Engineer: The target is an archaeal protein containing an AsnC/Lrp transcription regulator ligand-binding domain. The site is a mostly helical patch of charged and nonpolar residues, and the binder is a nanobody.

The target sequence is: MPVEAYIMINVNAGSEDEVCKELVKFEEVEEVATIYGEYDAVIRVQARDMDHLDRFILEKLREIPNIVLTATMLIAKKYK

The starting nanobody is: EVQLVESGGGVVQPGGSLRLSCAASGFTFSRYDMAWYRQAAGIERELIASITSKGSTSYVDSVKGRFTISRDNSENTMYLQMNSLRAEDTGLYYCARISALTQEASYWGQGTLVTVSS

This is the structural model for those sequences.
């Protein structure tokens, strides 16, 4: 069954737009936004399973320059 | 098709040494944390050593100072150097790939048998 997650992202200062333009290219990524607050951006990702999500995080997301940290939040239940 | 293939097991006397290898394919090996588990007869698999993608290592107390985990990312291979082997080290040794999401093993090899007998 598919899995979904929000991934919160911090980037090097001034690189927000550059990083987000790379993030939109991934087929796993359903939404990309820059945000105010503790994190710089958030993405919503959909994967076929946990292994696909692991591969996305480790092999694709972590290849993007200027990402400082990420925090993955698996979606348990969607209400809308 | 993730594959983990262990080798290097065998029969050795107490006090002897063995070096285990785990050949990995089907994924970008350098990005994953990896670990060695062992299973004695009638017991659940137990974690004995781990190595992060950046090379940091961790060991359970029963093997500290005797076993050394290492990795060669250019060869997609993880190693376990086992020194000062004892009878209680006898068992099947498994290579495992660790999930970044759960921090638990998500893939296993078939295992390689280590027998320490006097």

Analyst: Every structure and outcome here is computed by a prediction model, and none is measured. Numbering runs sequentially along each chain, without an antibody scheme.

Engineer: Rate the binder's Ser99→Phe with Tyr107→His, both in CDR3: helps, hurts, or neutral?

Analyst: Hurts badly, by prediction. At the start, Ser99 hydrogen-bonds to the target's Asp54 and Tyr107 rests against its Asp51. The mutant has no reliable placement, and the two replacements can't be judged separately. The starting design remains the current lead.

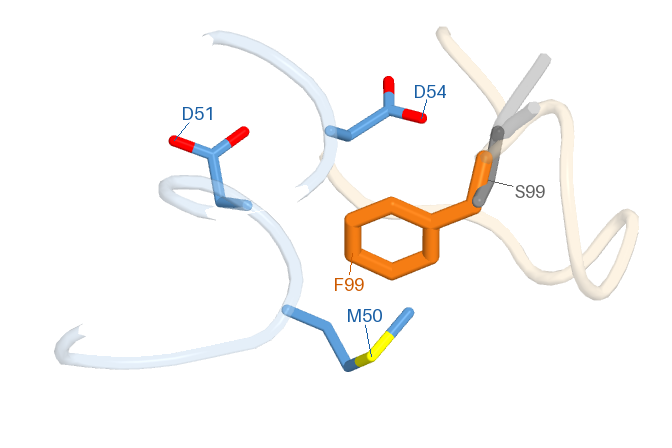
Ser99→Phe, with the old side chain gray, the new one orange, and target residues Met50, Asp51 and Asp54 blue. Throughout, dashed lines are the polar contacts of just the one model drawn; the text goes by what most predictions agree on, which may be fewer bonds.

Engineer: Is binding diminished with Thr28→Tyr and Arg31→Lys in CDR1, plus Ala100→Tyr in CDR3?

Analyst: No, predicted binding is enhanced, and all three carry forward. Tyr100 keeps alanine's backbone hydrogen bond to the target's Asp54 and extends its packing from Leu58 to Ile57 and Arg62. Tyr28 lies against target Glu59 without threonine's hydrogen bond, while Lys31 keeps the salt bridge to target Glu63 but leaves Leu58. The binder's Tyr107 also gains a hydrogen bond to target Asp51. The broader coverage by Tyr100 may contribute, though it isn't isolated.

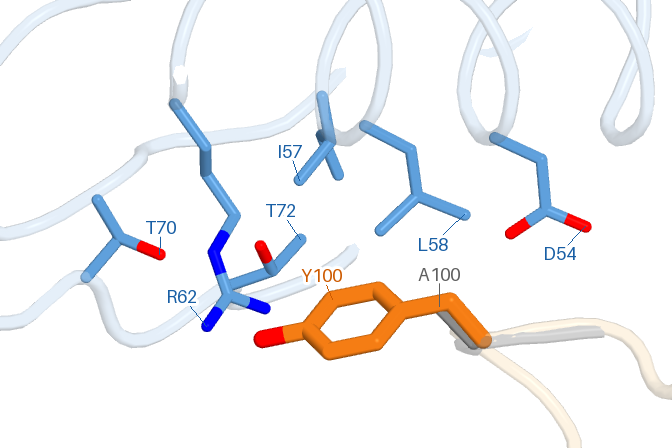
Ala100→Tyr among target residues including Asp54, Ile57, Leu58 and Arg62.

Engineer: Imagine the current lead differing only by Ser30→Arg in CDR1. How does its affinity compare?

Analyst: Predicted affinity is higher, making this the current lead. Serine has no lasting contact, whereas arginine forms a salt bridge with the target's Glu63, probably because it has both the reach and the opposite charge. The binder's Lys31 also gains contact with target Leu58 and a hydrogen bond to the backbone of Arg62.

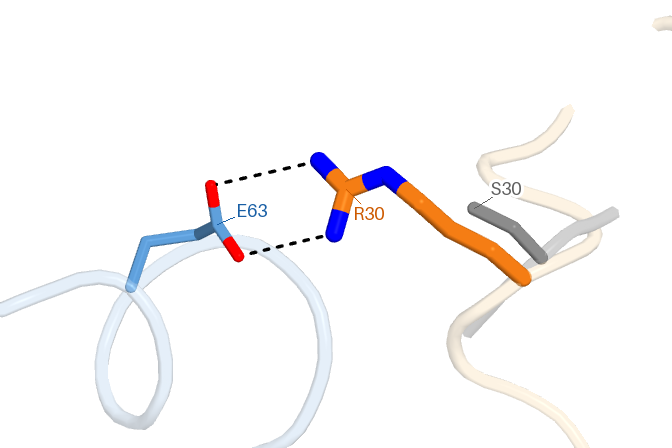
Ser30→Arg beside the target's Glu63.

Engineer: I need a binder at least as good as the current lead. Does Lys31→Tyr in CDR1 clear that bar?

Analyst: No, it is predicted to fall short. Tyrosine touches the target's Leu58 and Glu59 and hydrogen-bonds to Glu63, but gives up the Glu63 salt bridge and the bond to Arg62's backbone. The binder's Tyr100 also stops packing against that arginine. A positive charge seems to suit this acidic edge better.

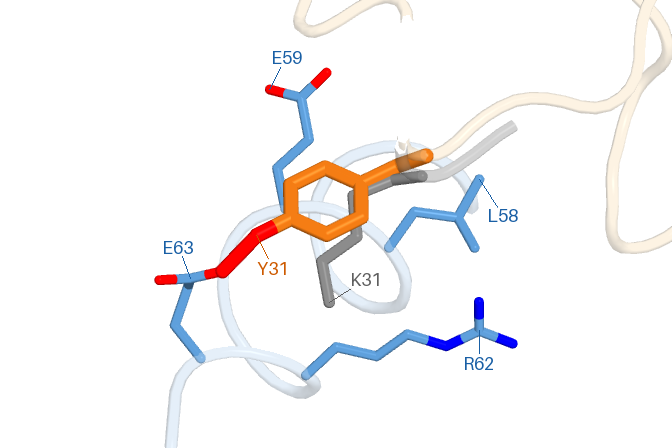
Lys31→Tyr with target residues Leu58, Glu59, Arg62 and Glu63.

Engineer: Up, down, or flat: how does Leu101→Lys in CDR3 affect binding?

Analyst: Sharply down in the prediction. Leucine nestles among the target's Met50, Leu53, Asp54, Ile57 and Thr72, with its backbone bonded to Asp54. With lysine, no dependable complex emerges, plausibly because burying a charge in this largely nonpolar patch is costly.

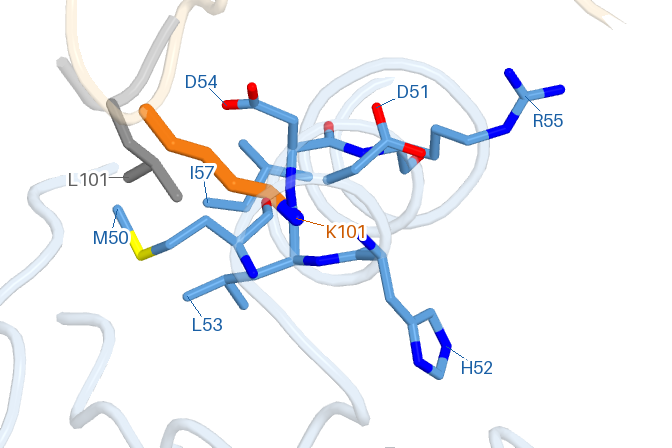
Leu101→Lys, overlaid on the earlier pose, near target residues including Met50, Leu53 and Ile57.

Engineer: Would swapping the current lead for the CDR1 mutant Tyr28→Arg, Phe29→Ile and Lys31→Tyr improve our hit?

Analyst: No, it's a predicted lateral change, so the current lead stays. Arg28 loses tyrosine's hold on the target's Glu59, and position 29 makes no stable contact either way. Tyr31 lies against target Leu58, Glu59 and Glu63 without a salt bridge, and the binder's Tyr100 lets go of target Arg62. The contacts don't explain why this fares better than Lys31→Tyr alone.

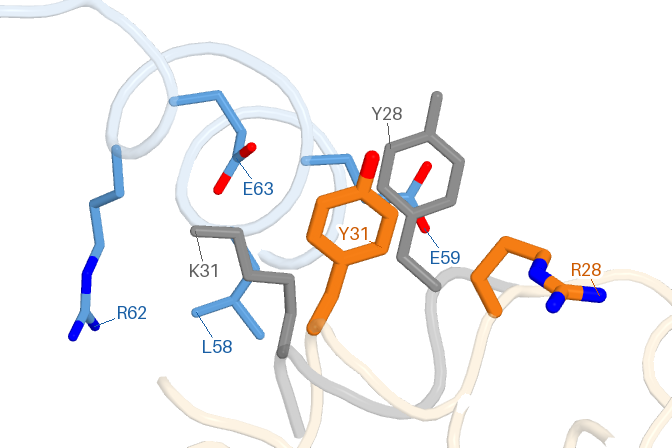
Lys31→Tyr and Tyr28→Arg with target residues Leu58, Glu59, Arg62 and Glu63.

Engineer: Does Ser99→Arg with Tyr107→Asn in CDR3 help, hurt, or make no difference?

Analyst: It is expected to hurt greatly. Arg99 trades serine's hydrogen bond for packing against the target's Met50 and Asp54 and a salt bridge to Asp51, while Asn107 loses tyrosine's grip on Asp51. The binder's Arg97 loses its own bridge to that aspartate, and its Gly26 and Lys31 lose hydrogen bonds. The new charge pair apparently can't repay those losses.

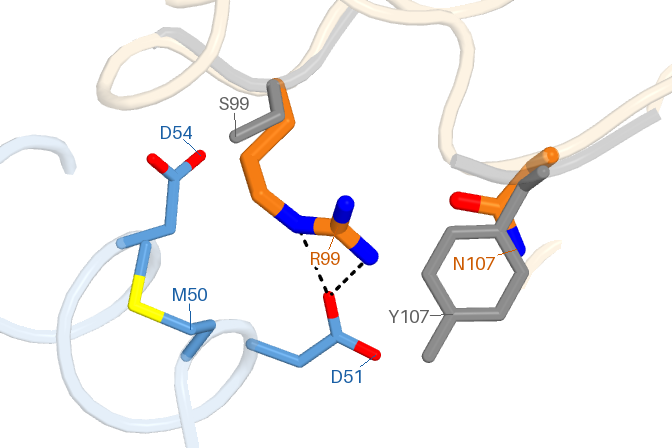
Ser99→Arg and Tyr107→Asn with target residues Met50, Asp51 and Asp54.

Engineer: Is binding diminished with Arg30→Tyr in CDR1, plus Arg97→His and Tyr107→Phe in CDR3?

Analyst: Yes, modelled binding is greatly diminished. The arginines' salt bridges to the target's Glu63 and Asp51 dwindle to glancing contacts. Phe107 still rests on Asp51 but lacks the hydroxyl to bond with it. The binder's Lys31 shifts its hydrogen bond from the backbone of target Arg62 to that of Leu58. Weaker pairing with the acids is a likely shared cause.

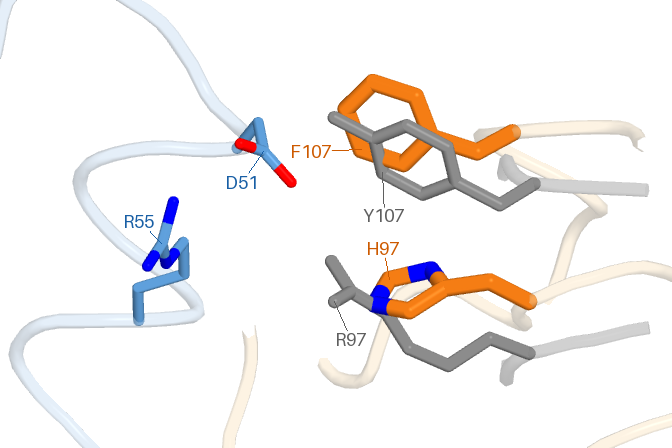
Arg97→His and Tyr107→Phe with target residues Asp51 and Arg55.

Engineer: Picture the current lead with just Tyr100→Ser and Leu101→His in CDR3. How does affinity compare?

Analyst: Predicted affinity is far lower. The original pair covers the target's nonpolar surface, including Met50, Leu53, Ile57 and Leu58, and the mutant finds no convincing fit. A small serine and a polar histidine probably cover that surface poorly.

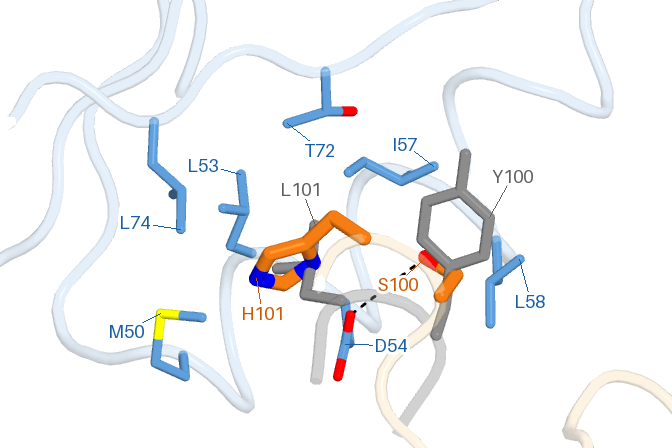
Leu101→His and Tyr100→Ser near target residues including Met50, Leu53, Ile57 and Leu58.

Engineer: Does Tyr32→Glu in CDR1 at least match the current lead?

Analyst: No, it is predicted to fall far short. Tyr32 sits against the target's Leu58 and Glu59 and hydrogen-bonds to the latter. The mutant can't be placed reliably, perhaps because glutamate removes the ring and brings one acid up to another.

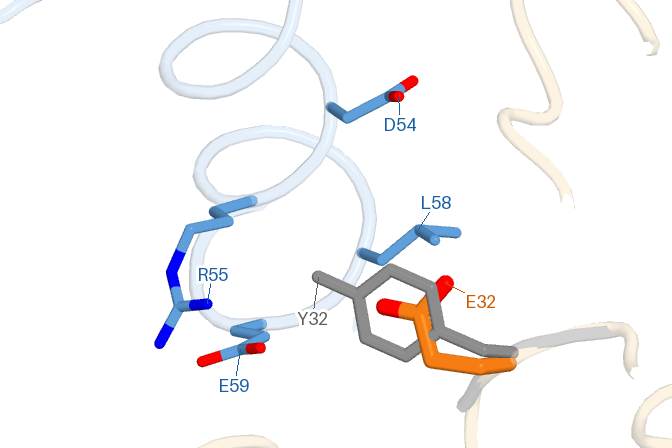
Tyr32→Glu, overlaid on the earlier pose, with target residues Asp54, Arg55, Leu58 and Glu59.

Engineer: Up, down, or flat for Phe27→Lys in CDR1 with Ser106→Asn in CDR3?

Analyst: Predicted binding goes up, and both join the current lead. Phe27 only grazes the target's Arg55 and Glu59, and lysine makes no lasting contact. Asn106 adds a hydrogen bond to target Asp51 that serine lacks. That may help, but the replacements aren't separated. The gain comes despite the binder's Arg97 losing its salt bridge and its Gly26 and Lys31 losing hydrogen bonds.

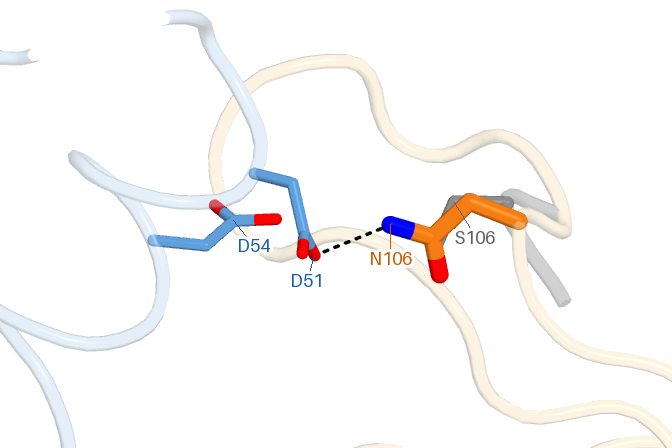
Ser106→Asn with target residues Asp51 and Asp54.

Engineer: Would switching to Tyr32→Leu in CDR1 with Ser99→Lys in CDR3 improve our hit?

Analyst: No, it's a large predicted setback. The replacements remove the hydroxyls that bond to the target's Glu59 and Asp54, and no trustworthy arrangement remains. Adding positive charge near acids doesn't appear sufficient.

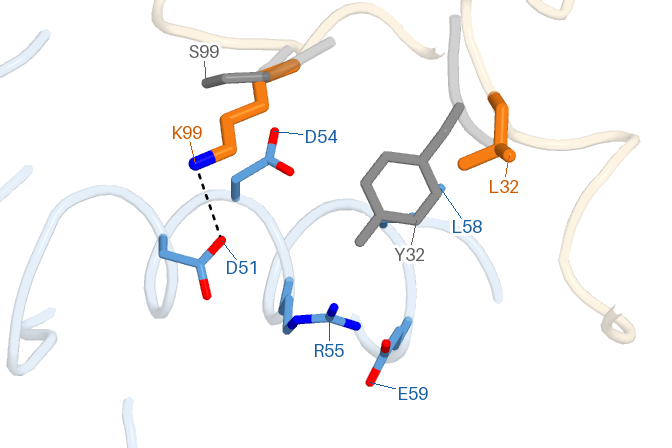
Tyr32→Leu and Ser99→Lys near target residues including Asp54, Leu58 and Glu59.

Engineer: Rate Tyr28→Phe in CDR1 with Ser99→Asp in CDR3: helps, hurts, or neutral?

Analyst: Hurts severely, as modelled. Tyr28 normally leans on the target's Glu59 and Ser99 bonds to its Asp54, but this mutant's position is uncertain. Since phenylalanine keeps the ring, I suspect repulsion between the aspartates, though the pairing can't establish it.

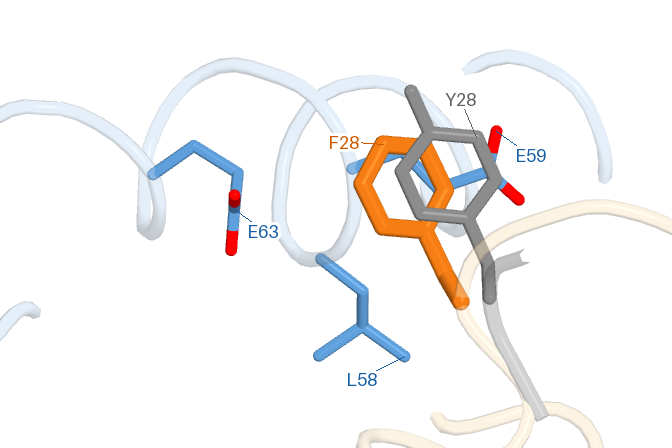
Tyr28→Phe, overlaid on the earlier pose, with target residues Leu58, Glu59 and Glu63.

Engineer: Is binding diminished with Arg97→Tyr and Tyr100→Leu in CDR3?

Analyst: Yes, predicted binding drops steeply, with no settled complex. In the current lead, Arg97 only brushes the target, while Tyr100 spans its Ile57, Leu58 and Arg62 and hydrogen-bonds to that arginine. Losing this ring and hydroxyl may matter, as may fitting a ring at position 97.

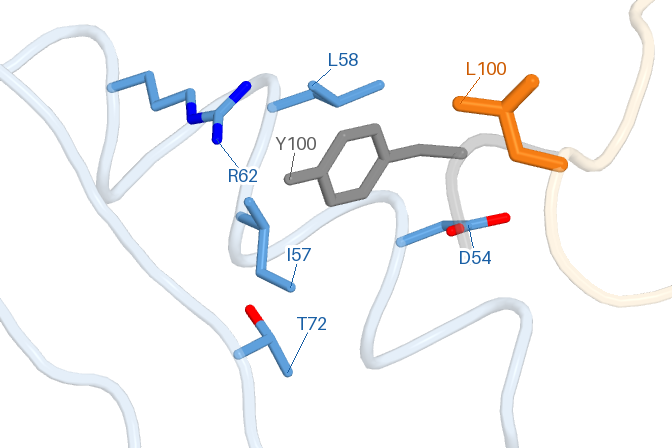
Tyr100→Leu, overlaid on the earlier pose, near target residues including Ile57, Leu58 and Arg62.

Engineer: Imagine Tyr28→Trp in CDR1, with Leu101→Phe and Thr102→Asn in CDR3. How does affinity compare with the current lead's?

Analyst: Computed affinity is much lower. Trp28 now only skims the target's Glu59, and Asn102 loses threonine's faint touch on its Met50. Phe101 keeps all of leucine's partners, so the contacts don't explain a drop this large.

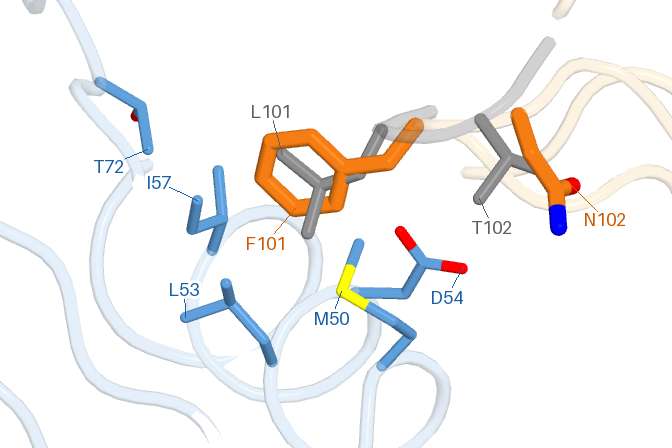
Leu101→Phe and Thr102→Asn with target residues Met50, Leu53, Asp54, Ile57 and Thr72.

Engineer: Does Ser99→His in CDR3 clear the bar set by the current lead?

Analyst: No, the prediction puts it far below. Replacing only this serine, which bonds to the target's Asp54, leaves the binder without a credible placement. Every larger residue tried here accompanies a steep loss, suggesting a tight space suited to a small hydrogen-bond donor.

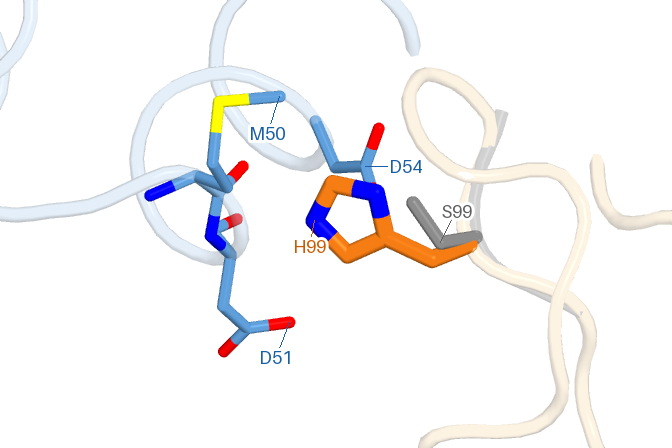
Ser99→His, overlaid on the earlier pose, with target residues Met50, Asp51 and Asp54.

Engineer: Up, down, or flat for Tyr28→Gln in CDR1?

Analyst: Predicted binding goes down. Glutamine lacks the broad aromatic face, yet both side chains lie against the target's Glu59, so the contacts alone leave the reason open.

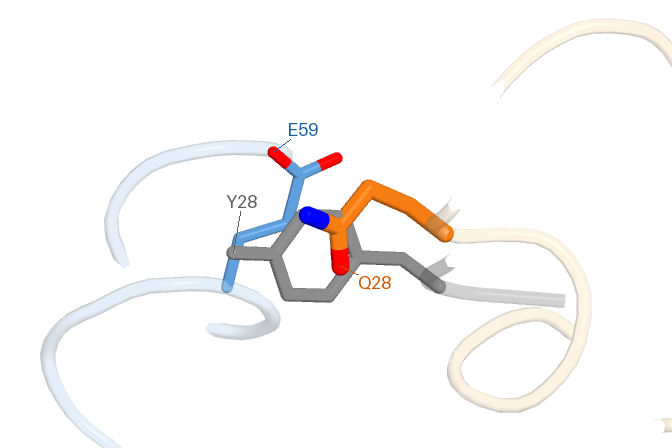
Tyr28→Gln beside the target's Glu59.

Engineer: Would trading the current lead for the CDR3 mutant Tyr107→Asn improve our hit?

Analyst: No, a major setback is predicted. Tyrosine both covers and hydrogen-bonds to the target's Asp51, whereas asparagine hardly reaches it. The binder's Arg97 regains its salt bridge there without rescuing the result, so tyrosine's reach and packing seem important.

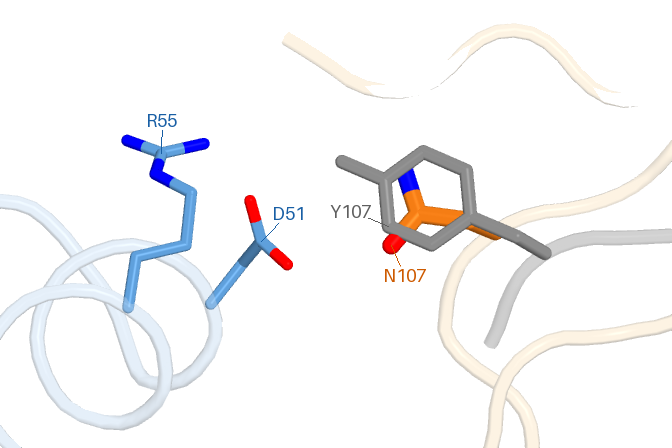
Tyr107→Asn with target residues Asp51 and Arg55.

Engineer: Rate Tyr32→His in CDR1 with Ser99→Asn and Leu101→Lys in CDR3: helps, hurts, or neutral?

Analyst: Hurts heavily, by prediction. The original residues engage the target's Glu59, Asp54 and nonpolar patch, and the mutant has no well-defined binding mode. Leu101→Lys is very damaging alone, so this says little about the other replacements.

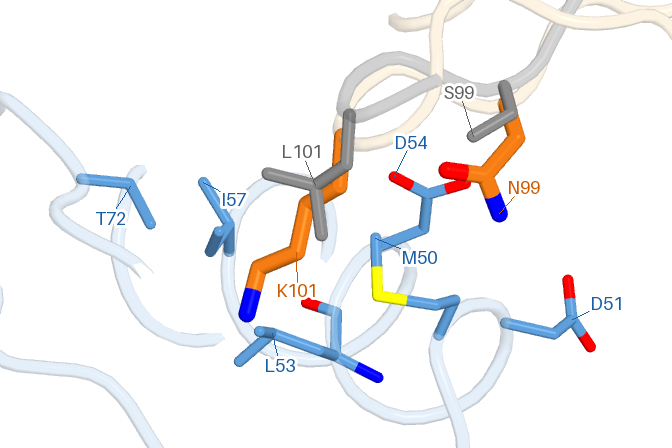
Leu101→Lys and Ser99→Asn, overlaid on the earlier pose, near target residues including Met50, Leu53, Asp54 and Ile57.

Engineer: Which design is best overall?

Analyst: The one carrying Phe27→Lys, Thr28→Tyr, Ser30→Arg, Arg31→Lys, Ala100→Tyr and Ser106→Asn. It is predicted to be far better than the start, with a confidently modelled interface.

Its sequence is: EVQLVESGGGVVQPGGSLRLSCAASGKYFRKYDMAWYRQAAGIERELIASITSKGSTSYVDSVKGRFTISRDNSENTMYLQMNSLRAEDTGLYYCARISYLTQEANYWGQGTLVTVSS

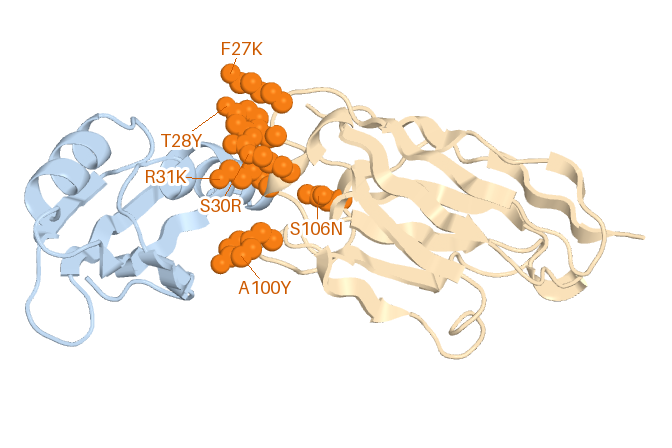
The final complex, with the target pale blue, the binder pale orange, and side chains that differ from the start as orange spheres.

Engineer: What does this target want from a binder?

Analyst: In CDR3, the predictions favor a small donor, Ser99, for the target's Asp54, followed by aromatic Tyr100 and aliphatic Leu101. These cover the target's nonpolar patch while their backbones bond to the same aspartate. The binder's Tyr107 and Asn106 supply hydrogen bonds to target Asp51, with the firmer evidence for the tyrosine.

In CDR1, they favor Tyr28 and Tyr32 against the target's Glu59, and positive Arg30 and Lys31 beside its Glu63. They argue against enlarging the binder's Ser99, putting charge at 101 or an acid at 32, and exchanging the interface tyrosines for smaller side chains.